# Nanobody substitutions at the interface with a LysR-type HTH protein

The target was an HTH lysR-type domain-containing protein from Bacilli, possibly a single domain of it.

Target sequence: MSLSKLEYFVSVAELSSFTQAAKRHYISQTAISQQIASLEKELSIKLFDRTVNPIKLTEAGAVFYKDVQAMLSQYQNAIKKRSISIKIKIAS

Starting nanobody (VHH), numbered sequentially: QVQLVETGGGLVQPGGSLRLSCTASGFPVSSYAVTWYRQAPGKQRELVAVIYSIDGSTNYTDSVRGRFTISRDNTKNMVYLQMNSLKPEDTAVYYCNVAALNSWGQGTQVTVSS

Co-folded model of the target and the binder:
Amino acid sequence: MSLSKLEYFVSVAELSSFTQAAKRHYISQTAISQQIASLEKELSIKLFDRTVNPIKLTEAGAVFYKDVQAMLSQYQNAIKKRSISIKIKIAS
Amino acid sequence: QVQLVETGGGLVQPGGSLRLSCTASGFPVSSYAVTWYRQAPGKQRELVAVIYSIDGSTNYTDSVRGRFTISRDNTKNMVYLQMNSLKPEDTAVYYCNVAALNSWGQGTQVTVSS
Repeated sequence: MSLSKLEYFVSVAELSSFTQAAKRHYISQTAISQQIASLEKELSIKLFDRTVNPIKLTEAGAVFYKDVQAMLSQYQNAIKKRSISIKIKIAS
Repeated sequence: QVQLVETGGGLVQPGGSLRLSCTASGFPVSSYAVTWYRQAPGKQRELVAVIYSIDGSTNYTDSVRGRFTISRDNTKNMVYLQMNSLKPEDTAVYYCNVAALNSWGQGTQVTVSS
């Protein structure tokens, strides 16, 4: 399970589009689609309903989105705290 | 209860400006990406602008880039679409949407006509 797969998942969920999420992450639509399919296989869950246009989260996908969004926010905060601490030490 | 309500549409001359508002209820707007879509008569609904949840970054479809600005006010739980330099091609019903919650507003009509 890579952080990149989770970031791709959040982007696809938020944009309802593999193509737009791929543009955001500077990868091909095929690559992001394969990464999401790999994530679904690892979890043994379908996260997206691909039978509708625009695509949407399944019920399980919506639950997973909420947890992943919270986790990624925490991770970004942790990185920012470390980066601020390093900058303060260098400037002193 | 999750709810989205769009306001601020109307009739405007070419070159004019409008600000659309999306009022969110039942969830904090800061925790989800919010997207503006539009649908012109006889056309499919298209993405216009997005403000992302985690980093607050924004993106726009090419036809509105530089003219439209999406923004968020977390204290009022609202998202805005500032539309400048409006063109007849911008005529559509505008919807705000939170895809992660399968939530749509009712839409607000924007008409750009002389």

All structures and changes in binding described here were predicted by a computational model, and none was measured.

## The CDR loops around target Glu14

The first step, S31V/S53A/A99T, was strongly disfavored by the calculation. In the starting binder, Ser31 grazed target Tyr65 and Gln69, Ser53 hydrogen-bonded to target Glu14, and Ala99 rested against that same glutamate. The variant had no reliable pose. Losing the Ser53 hydroxyl may have mattered, but the three effects could not be separated.

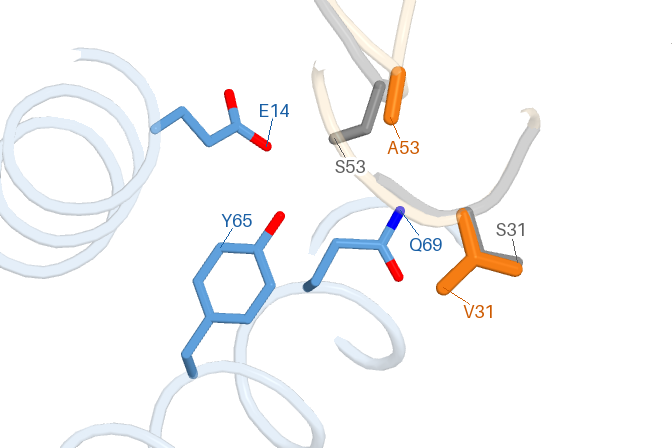
S53A and S31V, laid onto the earlier pose near target Glu14, Tyr65 and Gln69, with old side chains gray, new ones orange and target residues blue. Throughout, dashed lines are the polar contacts of just the one model drawn; some don't hold up in repeat predictions, and the text doesn't count them.

A33N ranked far lower than the starting design. Binder Ala33 in CDR1 had pressed its methyl group against target Glu14, whereas the asparagine variant could not be placed with confidence. The site probably lacked room for an amide side chain.

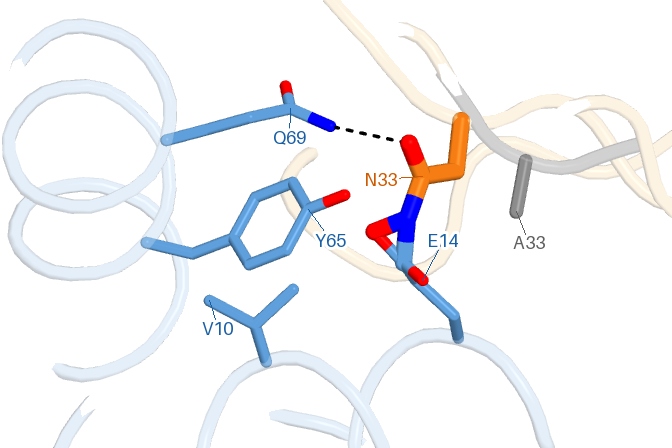
A33N with target Val10, Glu14, Tyr65 and Gln69.

The CDR2 pair V50F/Y52W also ranked much lower. Binder Val50 and Tyr52 had both leaned on target Leu15, with Tyr52 reaching Arg24 as well. Enlarging both may have overfilled this patch, as no dependable complex emerged.

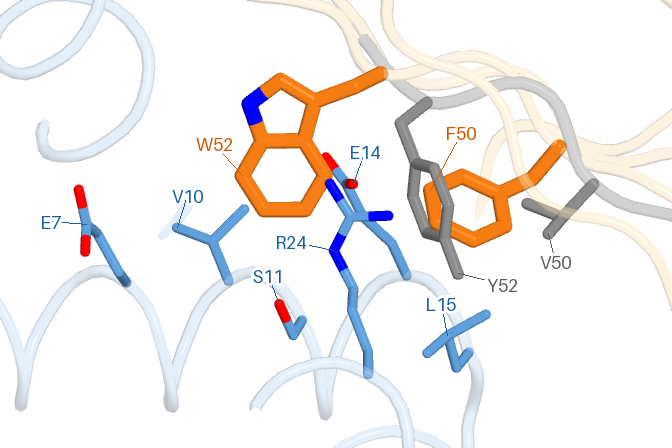
Y52W and V50F near target Glu14, Leu15 and Arg24.

The calculation heavily disfavored A33L. The contact between binder Ala33 and target Glu14 again gave way to an uncertain pose. Since polar asparagine and nonpolar leucine fared alike, size seemed a likelier obstacle than polarity.

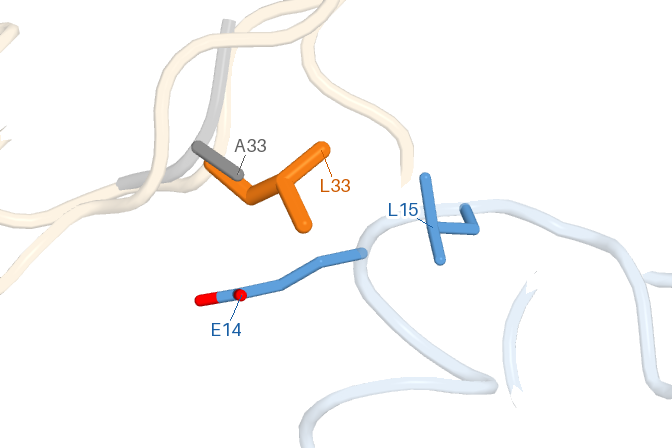
A33L, laid onto the earlier pose beside target Glu14 and Leu15.

S53R ranked far below the starting design. Arginine could in principle have paired with target Glu14, but the binder lost its well-defined pose, and the Ser53 hydrogen bond with it. A short donor apparently suited this site better than a long, charged one.

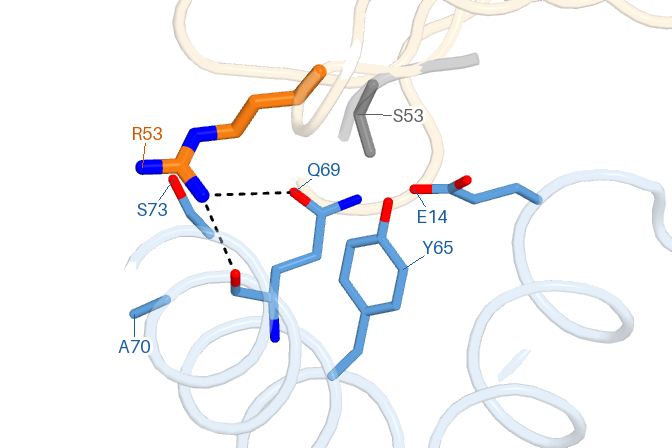
S53R among target Glu14, Tyr65, Gln69 and Ser73.

D55E/A99M was strongly disfavored as well, and its placement was unreliable. Binder Asp55 had formed a salt bridge with target Arg24, and glutamate kept the charge while lengthening the reach. Methionine added bulk where Ala99 had met target Glu14. Either could have spoiled the fit.

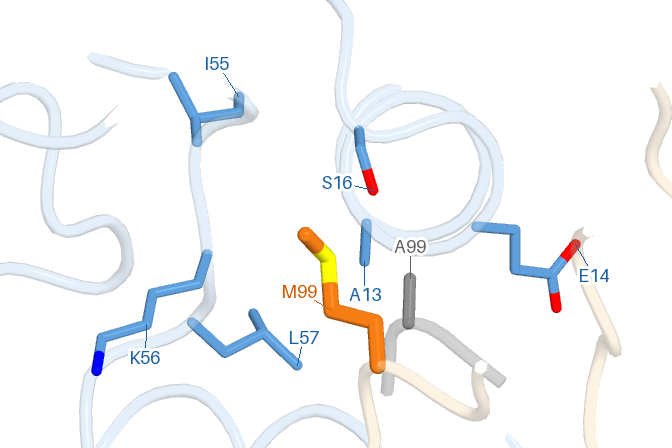
A99M near target Ala13, Glu14, Ser16 and Lys56.

T35V/S53D/D55R likewise ranked far lower and yielded no trustworthy complex. Binder Thr35 had only brushed target Glu14. The other substitutions put an acid at Ser53's hydrogen bond to Glu14 and a base at Asp55's salt bridge to target Arg24. Repulsion was plausible at both sites, although neither was tested alone.

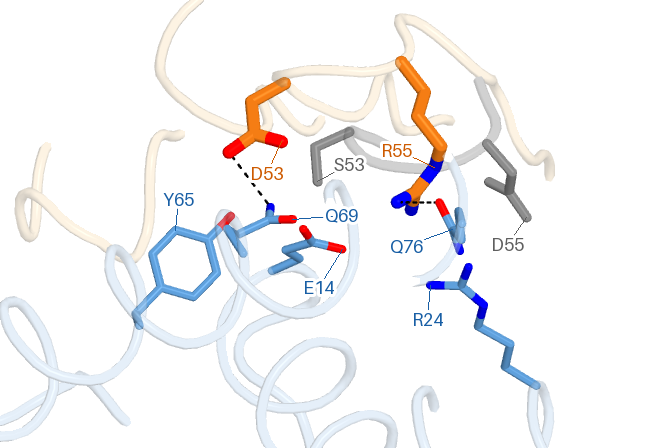
S53D and D55R with target Glu14, Arg24 and Gln69.

A33G/A99P was favored by the calculation and became the current lead. Both binder alanines had lain against target Glu14. Pro99 kept that contact, while Gly33 formed backbone hydrogen bonds to target Glu14 and Tyr65, and binder Ser53 gained a backbone bond to Glu14. Removing the methyl group may have let the main chain approach more closely, and proline may have stiffened CDR3, but the gain belonged to the pair.

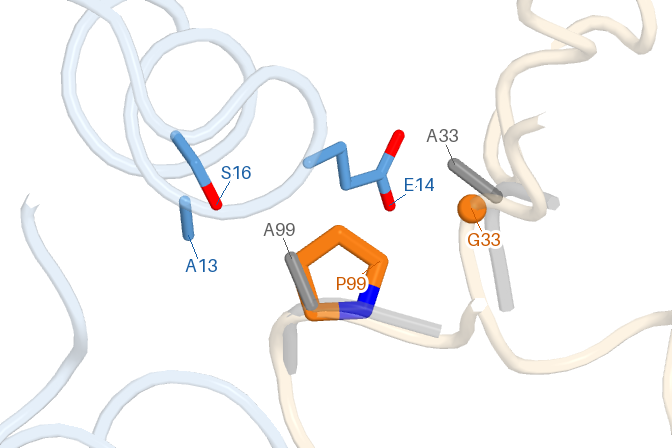
A99P and A33G near target Ala13, Glu14 and Ser16.

## Aromatic positions and the interface rim

Y52F ranked higher than the current lead and replaced it. Binder Phe52 lay against target Leu15 and Arg24 just as the tyrosine had, although the backbone bond from binder Gly33 to target Tyr65 disappeared. The contacts did not explain the gain; possibly the hydroxyl had been partly buried without a good partner.

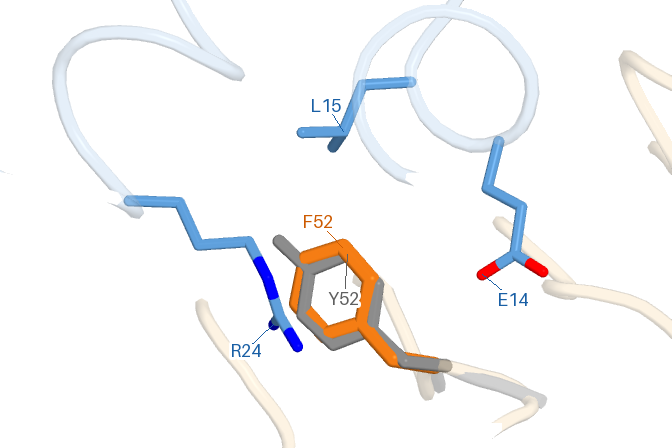
Y52F beside target Glu14, Leu15 and Arg24.

Y32L, in CDR1, was sharply disfavored. Leucine still touched target Tyr65, as binder Tyr32 had, and the Gly33 backbone bond to Tyr65 even returned. The penalty suggested that a broad aromatic ring complemented this surface better than a branched aliphatic group.

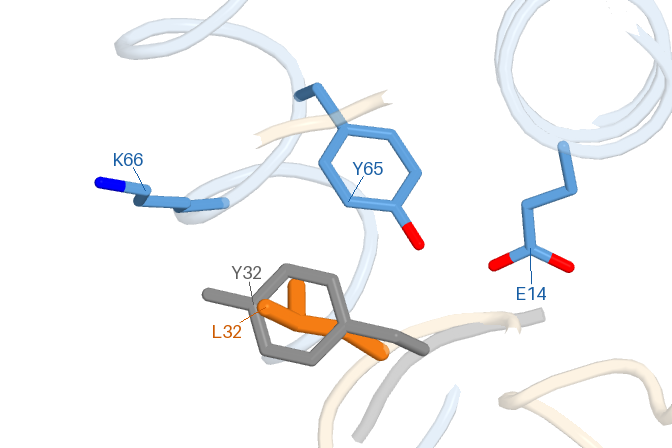
Y32L with target Glu14, Tyr65 and Lys66.

N102Y ranked about level with the current lead and was not retained. Binder Asn102 in CDR3 had scarcely reached Lys56 in a target loop, whereas tyrosine settled against it. This added contact brought no evident predicted benefit.

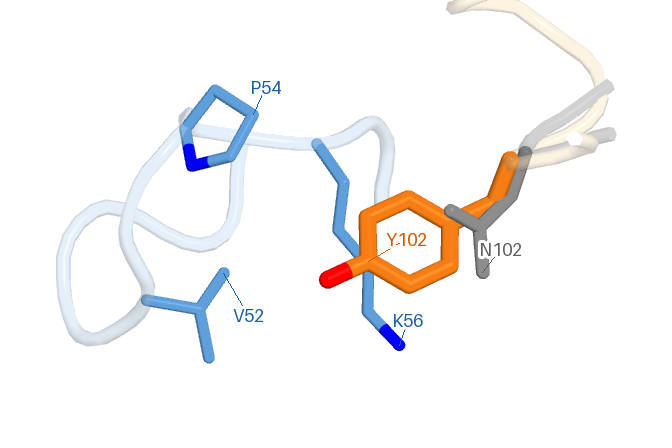
N102Y near target Val52, Pro54 and Lys56.

The calculation disfavored S31P. Binder Ser31 had made only glancing contact with target Tyr65 and Gln69. Pro31 formed a backbone hydrogen bond to Gln69, and Gly33 regained its bond to Tyr65, but binder Ser53 lost a hydrogen bond it had been making to Gln69. That loss, or proline's restriction of CDR1, may have outweighed the additions.

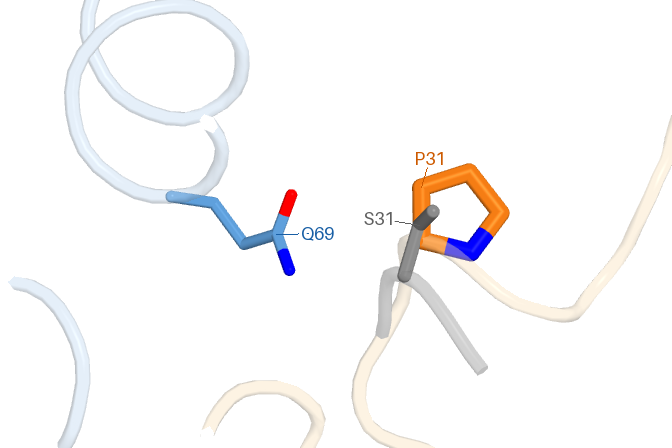
S31P beside target Gln69.

S31G left the ranking essentially unchanged, and the current lead stood. Glycine skimmed target Tyr65 and Gln69 much as serine had, implying that the binder's side chain here contributed little.

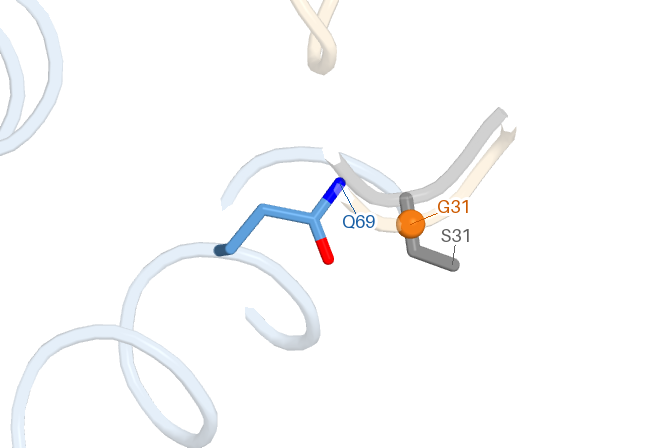
S31G beside target Gln69.

## CDR1 and the nonpolar contacts of CDR2 and CDR3

S31W/F52I ranked far lower, with no credible pose. It placed a large indole at the binder's light contact with target Tyr65 and Gln69, and removed the ring that had covered target Leu15 and Arg24. Crowding, lost packing or both could have been responsible.

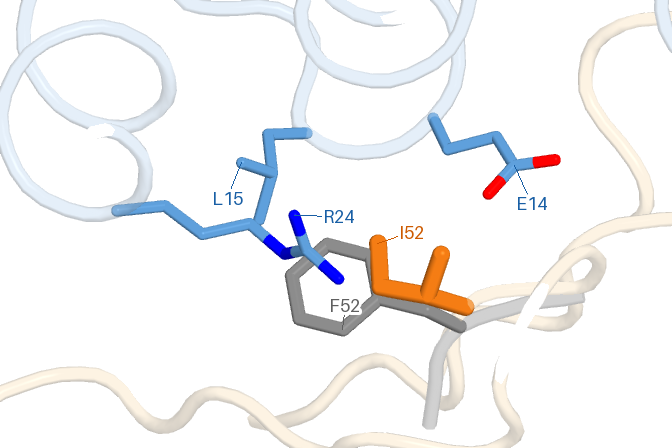
F52I with target Glu14, Leu15 and Arg24.

S30W/G33E/F52V was also heavily disfavored, and the model could not settle on a complex. Binder Ser30 had been marginal to target Gln69, but Gly33 had bonded through its backbone to target Glu14, and Phe52 had contacted Leu15 and Arg24. Glutamate at position 33 brought bulk and like charge toward Glu14, consistent with the earlier results there, though the accompanying substitutions prevented a firm attribution.

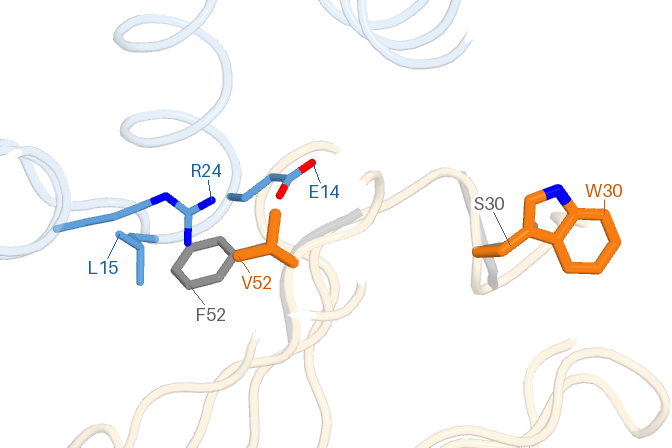
F52V and S30W, laid onto the earlier pose, with target Glu14, Leu15 and Arg24.

S31G/I54V/A100P ranked higher and became the current lead. Binder Gly31 remained peripheral. Val54 kept the isoleucine's contacts with target Leu72 and Gln76 but gave up the one with Gln69. Pro100 extended the alanine's packing on target Tyr65 to Ala13 and Glu14. Because S31G alone had been neutral, the gain probably arose at position 54, position 100 or both.

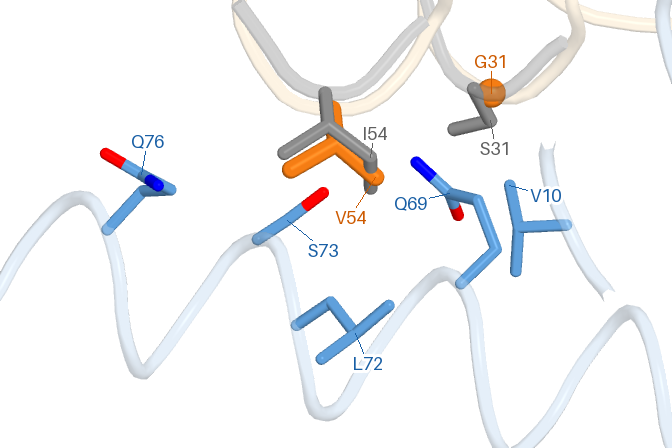
I54V and S31G near target Gln69, Leu72, Ser73 and Gln76.

V34M was favored by the calculation and carried forward. Neither valine nor methionine at this CDR1 position made persistent contact with the target, and binder Pro100 lost its contact with target Ala13. The interface therefore offered no explanation. This residue usually points into the nanobody core, so methionine may have altered the support beneath CDR1.

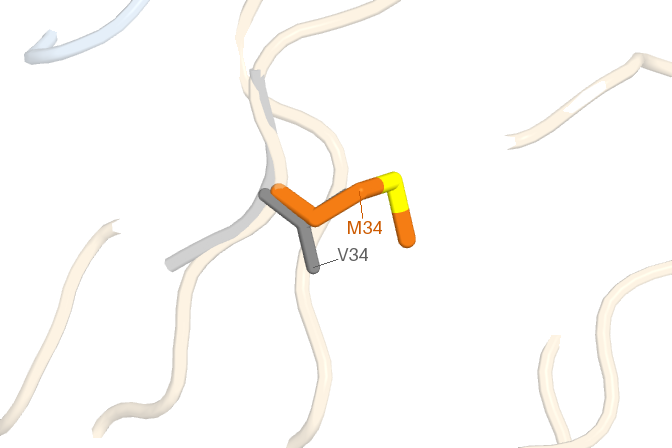
V34M, with no target residue close enough to be drawn.

## What the target wants from a binder

The best design combined S31G/A33G/V34M/Y52F/I54V/A99P/A100P. It ranked far higher than the starting nanobody, and its interface was predicted with confidence.

Final sequence: QVQLVETGGGLVQPGGSLRLSCTASGFPVSGYGMTWYRQAPGKQRELVAVIFSVDGSTNYTDSVRGRFTISRDNTKNMVYLQMNSLKPEDTAVYYCNVPPLNSWGQGTQVTVSS

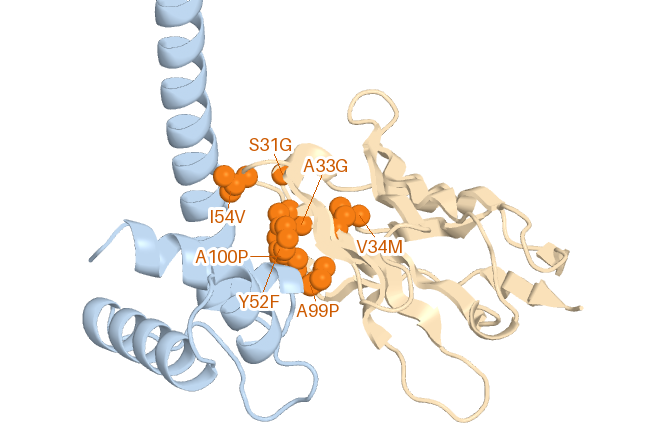
The whole final complex, with the target pale blue, the binder pale orange and side chains that differ from the start as orange spheres.

The predictions favored a close fit of compact residues around target Glu14. Binder Gly33 bonded through its backbone to Glu14 and Tyr65, while Ser53 bonded to Glu14 through both backbone and side chain and also engaged Gln69. Pro99 and Pro100 lay against Glu14, with Pro100 also meeting Tyr65, although neither proline was tested alone.

On either side, the calculation preferred aromatic rings: binder Tyr32 against target Tyr65, and Phe52, alongside Val50, over target Leu15 and Arg24. Arg24 also had polar partners, forming a salt bridge with binder Asp55 and a hydrogen bond with Ser57. A modest aliphatic residue, binder Val54, covered target Leu72 and Gln76, and methionine was favored at binder position 34 without lasting target contact.

The predictions argued most directly against side chains larger than alanine at binder position 33, arginine at 53, leucine at 32 and proline at 31. Replacing Asp55, or putting tryptophan or an aliphatic residue at 52, was disfavored only in combinations and remained less certain. Extra packing on target Lys56 offered no predicted advantage.